User: Which surface of arsenate reductase from Alcaligenaceae does this nanobody cover?

Target: MQISLYTLPNCEASKLTREAFLRAGIQFSERSAADQSPLEAPVVSTIVDRRIVAWRGHRADMIELLHALVSEGPVPAHGLSDLEEARHAVLTRHQALVQVEEHGAWPQSFLDECGDHALYRGSVVLDWLGY

Starting nanobody: EVQLQASGGGLVQPGGSLRLSCAASGITLSNYDISWYRQAPGKQREVVATILVSRFPPYQDSVEGRFTISRDMAKNTVYLQMNSLKPEDTAVYFCNATSYADADENYWGQGTQVTVSS

Computed backbone of the complex, before any changes:
């Protein structure tokens, strides 16, 4: 699983994110943010389900979900078909919005109520949908 | 009507460069995540580079440092500058625009062939 961490020197948030990755044993390629988006450092990017998924800033909540992805492997294609398995799965933002739309709900309402994040725990999506 | 037109492919020797263009009409690119994908014969379509609504452009590891995605808002166009090309970069390249707020709203351009061979 490709994971990139873009950092700046003398950036506390970059340091905190790097330390959290190392503590969790998350394998990553570290790159400089100076040439691209220095005001957004740190930036984490990964490829999940053939899409680039990214967030900015130190996000302990996103790092926890990323660690679960790395540890548990790819999300099954029908992860929502087994409710208990689906509740523990990690979904990308795109996957979560697809589920919301397939249930006839409004993606913007989900984002407003659950937050606009790169990753979601399956239980967050299922609880919002009323499962 | 939304249209994405990808262009700039061609035949080039290893180590050469190409610049792909994706011109959009019917949408304003700043409201979309714009990605380049490639598909080699017998392989699945894979993401190469994305320029997110936040303007951060993450890349696939295999092209990091060689490819640069950028956009020109005045021309409503996204570019993929491809340097130090390798035979494994040979593929049909597609651009994609995905709505930031609506996962079902996405658009594909037609492909442009890139061939890297001596």
């Amino acid at each position: 699983m490709q994971i990139s961490l873009y950092t700046l020197p003398n950036c506390e948030a970059s340091k905190l994110t790097r330390e959290a990755f190392l503590r969790a044993g998350i394998q990553f390629s570290e790159r400089s943010a100076a040439d691209q988006s220095p005001l957004e450092a740190p930036v984490v990017s990964t490829i999940v389900d053939r899409r680039i998924v990214a967030w900015r800033g130190h996000r302990a909540d996103m790092i926890e979900l990323l660690h679960a992805l790395v540890s548990e492997g790819p999300v099954p294609a029908h992860g929502l078909s087994d409710l208990e398995e689906a509740r523990h799965a990690v979904l990308t933002r795109h996957q979560a919005l697809v589920q919301v739309e397939e249930h006839g709900a409004w993606p913007q309402s989900f984002l407003d109520e659950c937050g606009d994040h790169a990753l979601y725990r399956g239980s967050v999506v299922l609880d919002w949908l009323g499962y | 009507e939304v249209q994405l037109q990808a262009s700039g492919g061609g035949l080039v020797q290893p180590g050469g460069s190409l610049r792909l263009s994706c011109a959009a009409s019917g949408i304003t690119l700043s409201n979309y995540d714009i990605s380049w994908y490639r598909q080699a014969p017998g392989k699945q379509r894979e993401v190469v580079a994305t320029i997110l609504v936040s303007r951060f452009p993450p890349y696939q590891d295999s092209v990091e440092g060689r490819f640069t995605i950028s956009r020109d808002m005045a021309k409503n166009t996204v570019y993929l500058q491809m340097n130090s090309l390798k035979p494994e970069d040979t593929a049909v390249y597609f651009c994609n625009a995905t709505s930031y707020a609506d996962a079902d709203e996405n658009y594909w351009g037609q492909g442009t062939q890139v061939t890297v061979s001596s």

Reply: It covers a group of strands and a helical patch. On the strands, the binder's CDR2 and framework meet target Tyr6, Val43, Ile47 and Ile52, while binder Asp61 forms a salt bridge with target Arg31. CDR3 lies against the target's helical Arg93, His94, Leu97, Val98 and Glu101. Numbering is sequential along each chain, not by an antibody scheme.

All structures and binding effects here come from computation rather than experiment. Each variant is built on and compared with the best design so far, called the template.

User: What is the expected outcome of Ser54 to Gly with Phe56 to Leu?

Reply: Binding is likely impaired relative to the template. Binder Phe56 rests against target Tyr6 and Val43, while Ser54 only grazes target Glu40 and Arg56. The variant has no reliable pose. Leucine may fill the ring's space poorly, or glycine may loosen the loop.

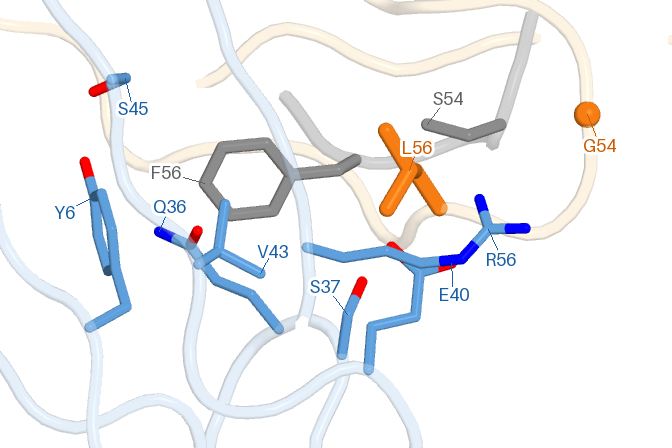
Phe56 to Leu and Ser54 to Gly, laid onto the template's pose, with old side chains gray, new ones orange and target residues, including Tyr6, Val43 and Arg56, blue. Only one of the repeated predictions is pictured each time, with dashes for its possible hydrogen bonds; the description keeps to bonds found in a majority of the models.

User: Suppose someone changes Phe56 to Tyr and Ala103 to Thr. Is that an upgrade?

Reply: No, a predicted downgrade. Binder Ala103 tucks against target His94, Leu97 and Val98, and its backbone hydrogen-bonds to Glu101. Branched threonine might crowd that spot, and tyrosine adds a hydroxyl at a largely nonpolar contact, but the variant's placement is too uncertain to tell.

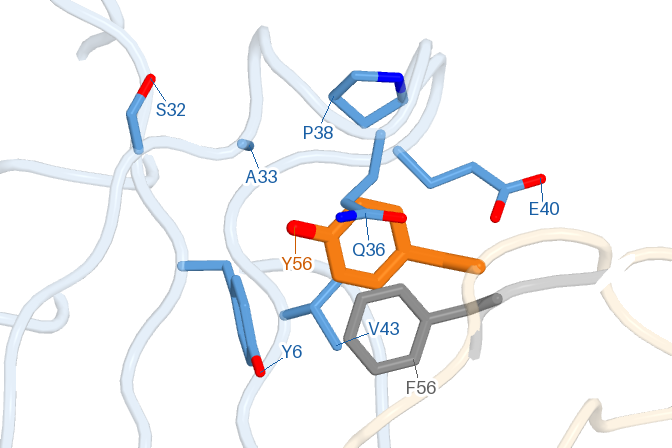
Phe56 to Tyr, near target Tyr6, Gln36 and Val43.

User: What consequence does Phe56 to Met with Ala103 to Gln have?

Reply: Predicted binding becomes weaker. Flexible chains replace both the ring against the target's strands and the methyl against its helix. No dependable pose emerges, so a poorer fit at either site is only an inference.

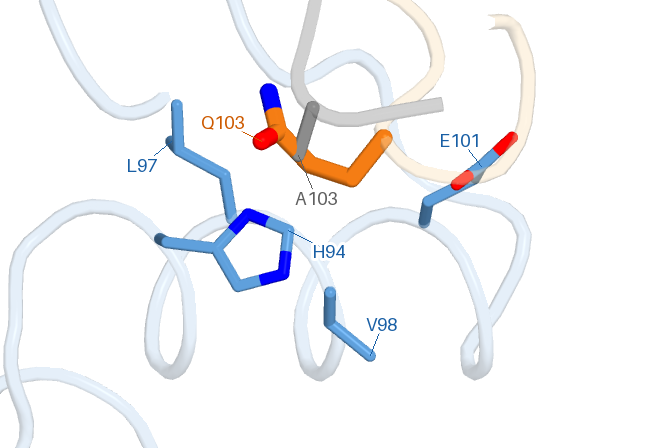
Ala103 to Gln, beside target His94, Leu97, Val98 and Glu101.

User: How would Phe56 to Leu with Asp102 to Tyr change the interaction?

Reply: It would likely weaken it. Binder Asp102 sits near the like charge of target Glu101, so removing the acid could ease repulsion. Any such relief seems outweighed by losing the binder's Phe56 ring or adding tyrosine's bulk, though the new contacts cannot be assigned.

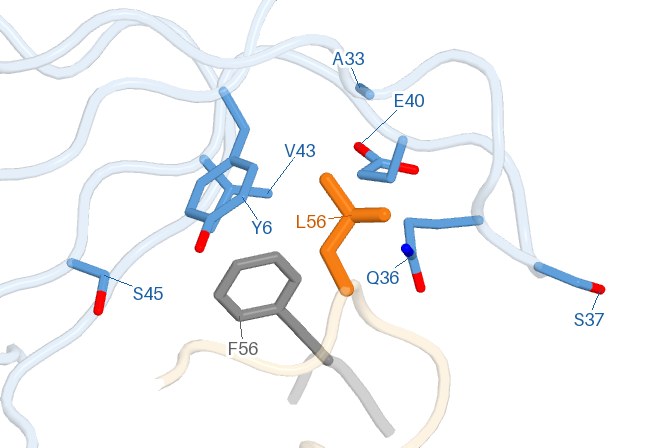
Phe56 to Leu, near target Tyr6, Val43 and Ser45.

User: Is the variant with Pro57 to Lys and Tyr100 to Glu predicted to bind more strongly?

Reply: Yes, it is predicted to bind far more strongly, and it becomes the template. Binder Pro57 only brushes target Gln36 and Ser37, whereas Lys57 makes a backbone hydrogen bond to Gln36, and binder Arg55 now meets target Pro38. Binder Glu100 keeps the backbone bond to target Arg93 but gives up tyrosine's contacts with Arg93 and Asp116, and some packing elsewhere also goes.

Replacing proline may free the backbone to fit, and an acid may suit the nearby arginine. Neither edit can be credited alone.

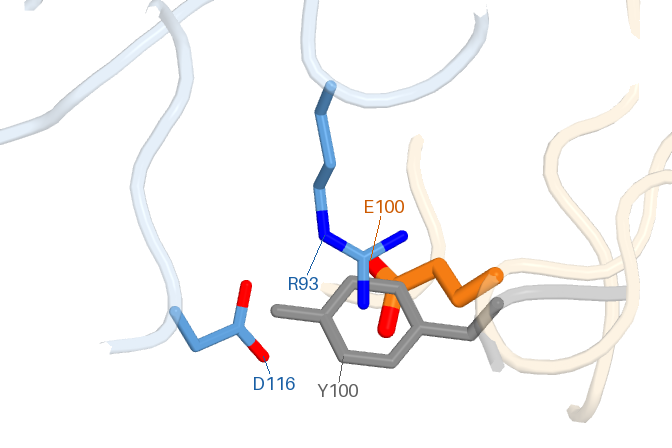
Tyr100 to Glu, with target Arg93 and Asp116.

User: What is the expected outcome of Glu100 to Gly with Ala101 to Leu?

Reply: Binding is likely comparable, and the template stays. Binder Gly100 still bonds to target Arg93, since a backbone bond needs no side chain. Binder Leu101 reaches further than alanine, toward target Gln108 and Leu111, but likewise only skims the surface.

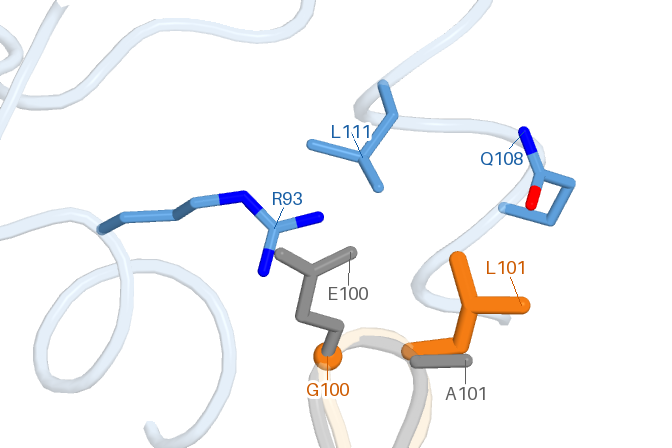
Ala101 to Leu and Glu100 to Gly, with target Arg93, Gln108 and Leu111.

User: Would Asp102 to Trp with Ala103 to Asn be an upgrade?

Reply: No, a large predicted downgrade. Binder Trp102 sheds the negative charge and lies against target His94, Leu97, Val98 and Pro107. However, Asn103 holds none of alanine's contacts, and the backbone bonds from binder positions 103 and 104 to target Glu101 both disappear. Added hydrophobic contact apparently cannot replace a closely seated loop.

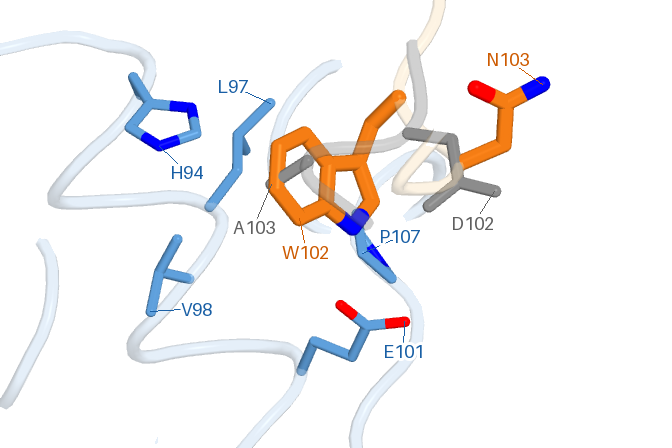
Asp102 to Trp and Ala103 to Asn, with target His94, Leu97, Val98, Glu101 and Pro107.

User: What does Arg55 to Lys with Ala103 to Ser do to binding?

Reply: Computed binding becomes weaker. Binder Lys55 touches target Pro38 as arginine does. Ser103 adds a hydrogen bond to target Glu101 but loses alanine's packing against Leu97 and Val98. Binder Asp104 and Thr98 also lose their bonds to target Glu101 and Arg51, respectively. The new polar contact seems too little compensation.

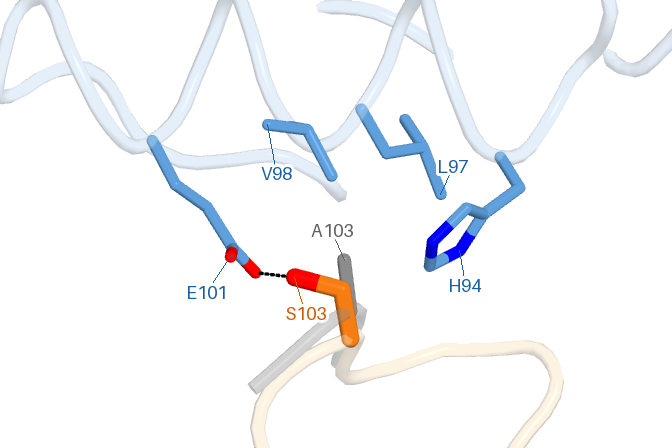
Ala103 to Ser, with target Leu97, Val98 and Glu101.

User: How would Leu52 to Trp with Ala103 to Asn change the interaction?

Reply: It is predicted to weaken it greatly. Binder Trp52 presses on target Val43 and Ala54, where leucine hardly reaches Ala54, but Asn103 again has no lasting contact. Binder Tyr37, Thr50 and Thr98 also lose their hold on target Arg50, Ile52 and Arg51, respectively. Either larger side chain might be shifting the binder.

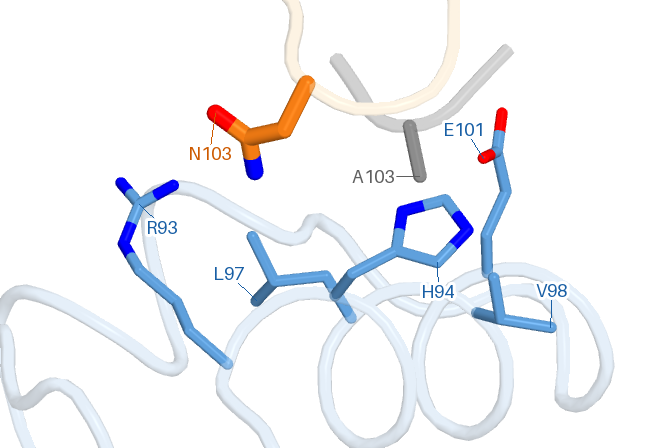
Ala103 to Asn, with target His94, Leu97, Val98 and Glu101.

User: Is the variant with Leu52 to Ile and Phe56 to Tyr expected to bind more strongly?

Reply: No, it is expected to bind far more weakly. In the template, binder Phe56 fits among target Tyr6, Gln36 and Val43. An added hydroxyl may be hard to accommodate there, or isoleucine's branching may disturb CDR2. Without a trustworthy pose, the cause stays open.

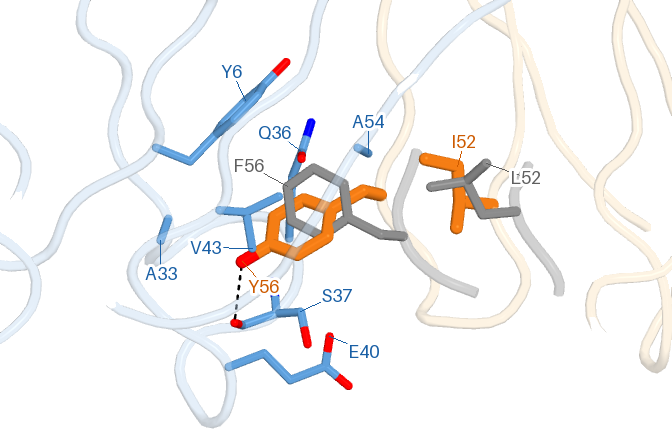
Phe56 to Tyr and Leu52 to Ile, with target Tyr6, Gln36, Val43 and Ala54.

User: Does binding survive Glu100 to Asp with Asp102 to Gly intact?

Reply: Yes, predicted binding is about the same, and the template stays. Binder Asp100 adds a salt bridge to target Arg93, Gly102 removes the like charge near target Glu101, and binder Asp104 settles against that glutamate. These changes look favorable, so the contacts do not explain the lack of gain.

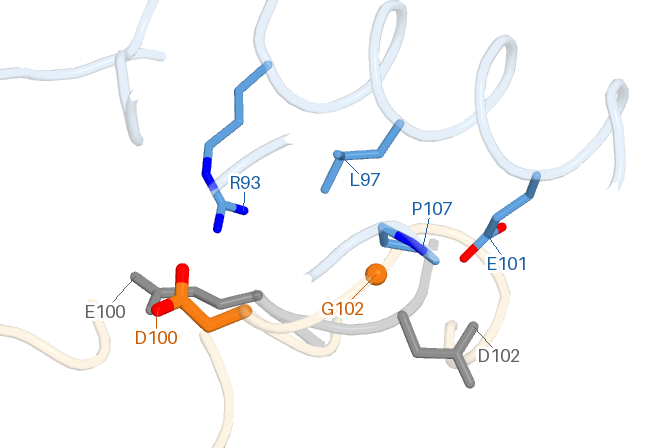
Glu100 to Asp and Asp102 to Gly, with target Arg93, Leu97, Glu101 and Pro107.

User: What is the expected outcome of Phe56 to Asp with Pro58 to Asp?

Reply: Binding is likely severely impaired. Binder Phe56 and Pro58 cover nonpolar surface, including target Val43 and Ile52. Burying carboxylates there would cost them their contact with water, a plausible reason why the variant finds no convincing pose.

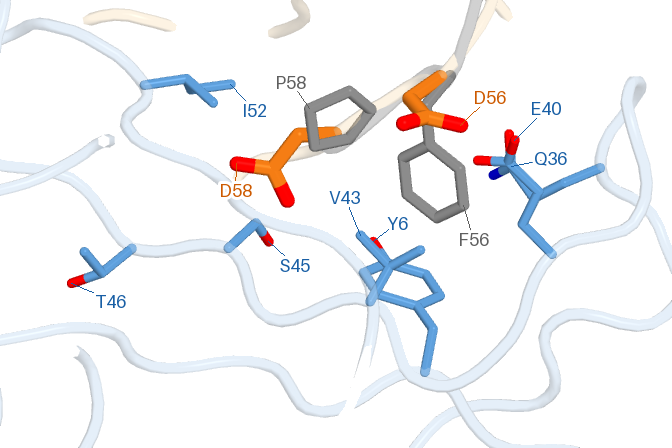
Phe56 to Asp and Pro58 to Asp, laid onto the template's pose, with target Tyr6, Val43 and Ile52.

User: Suppose someone changes Phe56 to Thr and Lys57 to Leu. Is that an upgrade?

Reply: No, a steep predicted downgrade. Leucine could in principle keep the binder's backbone bond to target Gln36, but threonine is probably too short to span target Tyr6, Gln36 and Val43 as the ring does. The variant's own contacts are uncertain.

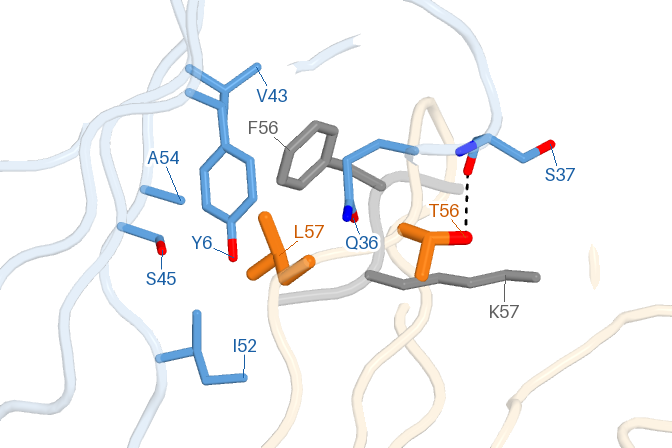
Phe56 to Thr and Lys57 to Leu, with target Tyr6, Gln36, Ser37 and Val43.

User: What consequence does Leu52 to Phe with Asp102 to Gly have?

Reply: Predicted binding becomes stronger, and this variant becomes the template. Binder Phe52 lies against target Ile52 and Ala54, where leucine makes only glancing contact, and binder Phe56 extends its packing to target Ser45 and Ala54. Gly102 again removes a charge near target Glu101, which binder Asp104 now leans on.

Since Gly102 brings no net gain alongside Asp100, the new ring is the likelier contributor, although no variant isolates it.

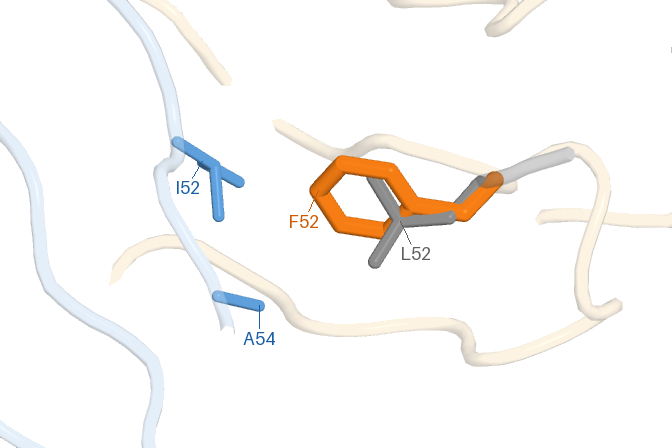
Leu52 to Phe, with target Ile52 and Ala54.

User: How would Ser54 to Trp with Lys57 to Gln change the interaction?

Reply: It likely wouldn't change it, so the template stays. Binder Trp54 rests on target Val43 and Arg56, where serine has little contact, and Gln57 keeps the backbone bond to target Gln36. Covering more surface does not necessarily improve predicted binding.

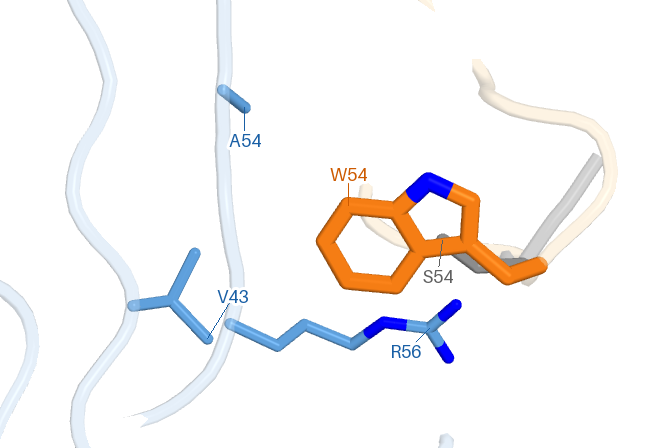
Ser54 to Trp, with target Val43, Ala54 and Arg56.

User: Is the variant with Phe56 to Met and Tyr59 to Asn predicted to bind more strongly?

Reply: No, it is predicted to bind much more weakly. Binder Phe56 by now touches target Tyr6, Gln36, Val43, Ser45 and Ala54, and the Tyr59 backbone bonds to target Gln2. The variant cannot be placed reliably. Methionine may be a poor substitute for a flat ring, and Asn59 may contribute too.

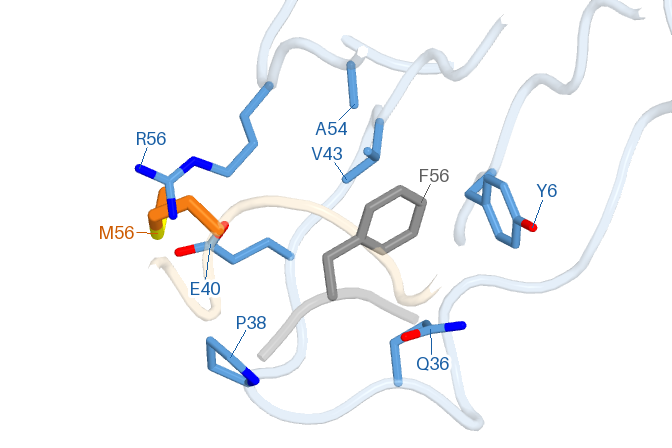
Phe56 to Met, laid onto the template's pose, with target Tyr6, Gln36, Val43 and Ala54.

User: Does binding survive Lys57 to Gln with Tyr59 to Leu intact?

Reply: No, predicted binding weakens sharply. Both backbone bonds, to target Gln36 and Gln2, persist, and binder Phe56 merely loses contact with target Ser45, which hardly explains so large a drop. Because Gln57 is tolerated alongside Trp54, suspicion falls on losing the binder's Tyr59, whose ring may support the shape of CDR2.

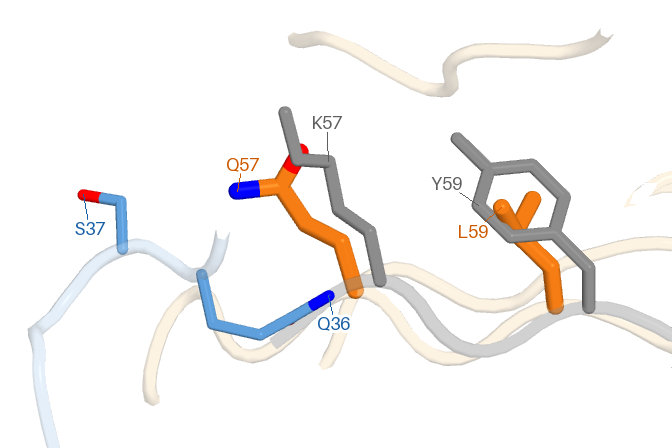
Tyr59 to Leu and Lys57 to Gln, with target Gln36 and Ser37.

User: Which design is best overall?

Reply: The template carrying Leu52 to Phe, Pro57 to Lys, Tyr100 to Glu and Asp102 to Gly. It is predicted to bind far better than the starting nanobody, with a confidently modelled interface.

Final nanobody: EVQLQASGGGLVQPGGSLRLSCAASGITLSNYDISWYRQAPGKQREVVATIFVSRFKPYQDSVEGRFTISRDMAKNTVYLQMNSLKPEDTAVYFCNATSEAGADENYWGQGTQVTVSS

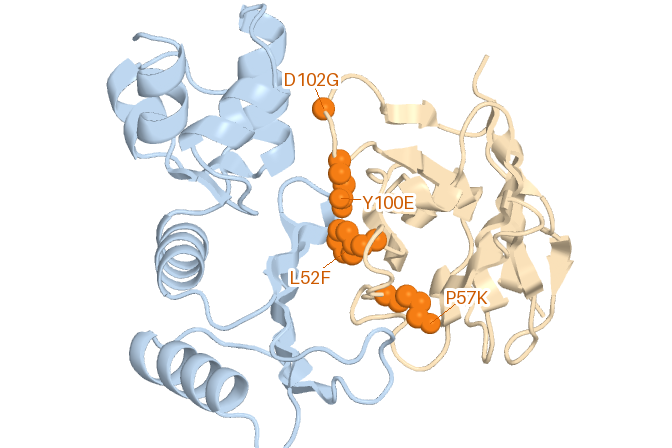
The whole final complex, with the target pale blue, the binder pale orange and side chains that differ from the start as orange spheres.

User: What does this target want from a binder?

Reply: On the target's strands, the predictions favor nonpolar packing: binder Phe56 against target Tyr6 and Val43, with binder Val47, Thr50, Phe52 and Pro58 around target Ile52. Polar contacts accompany these, from binder Asp61 to target Gln2 and Arg31, Tyr37 to target Arg50, and Thr98 to target Arg51. At binder position 57, lysine or glutamine supplies the backbone bond to target Gln36, and Tyr59 seems worth keeping.

On the helix, they favor a small Ala103 in the binder against target Leu97 and Val98, with the backbones of binder positions 103 and 104 bonded to target Glu101. Binder position 100 accepts glutamate, aspartate or glycine, and position 102 accepts glycine.

They argue against replacing binder Phe56 or giving position 103 a larger or more polar side chain. Every such variant fares worse, although each also carries another edit. They also disfavor acids over the nonpolar strand surface, and bulk that gains contact while existing hydrogen bonds are lost.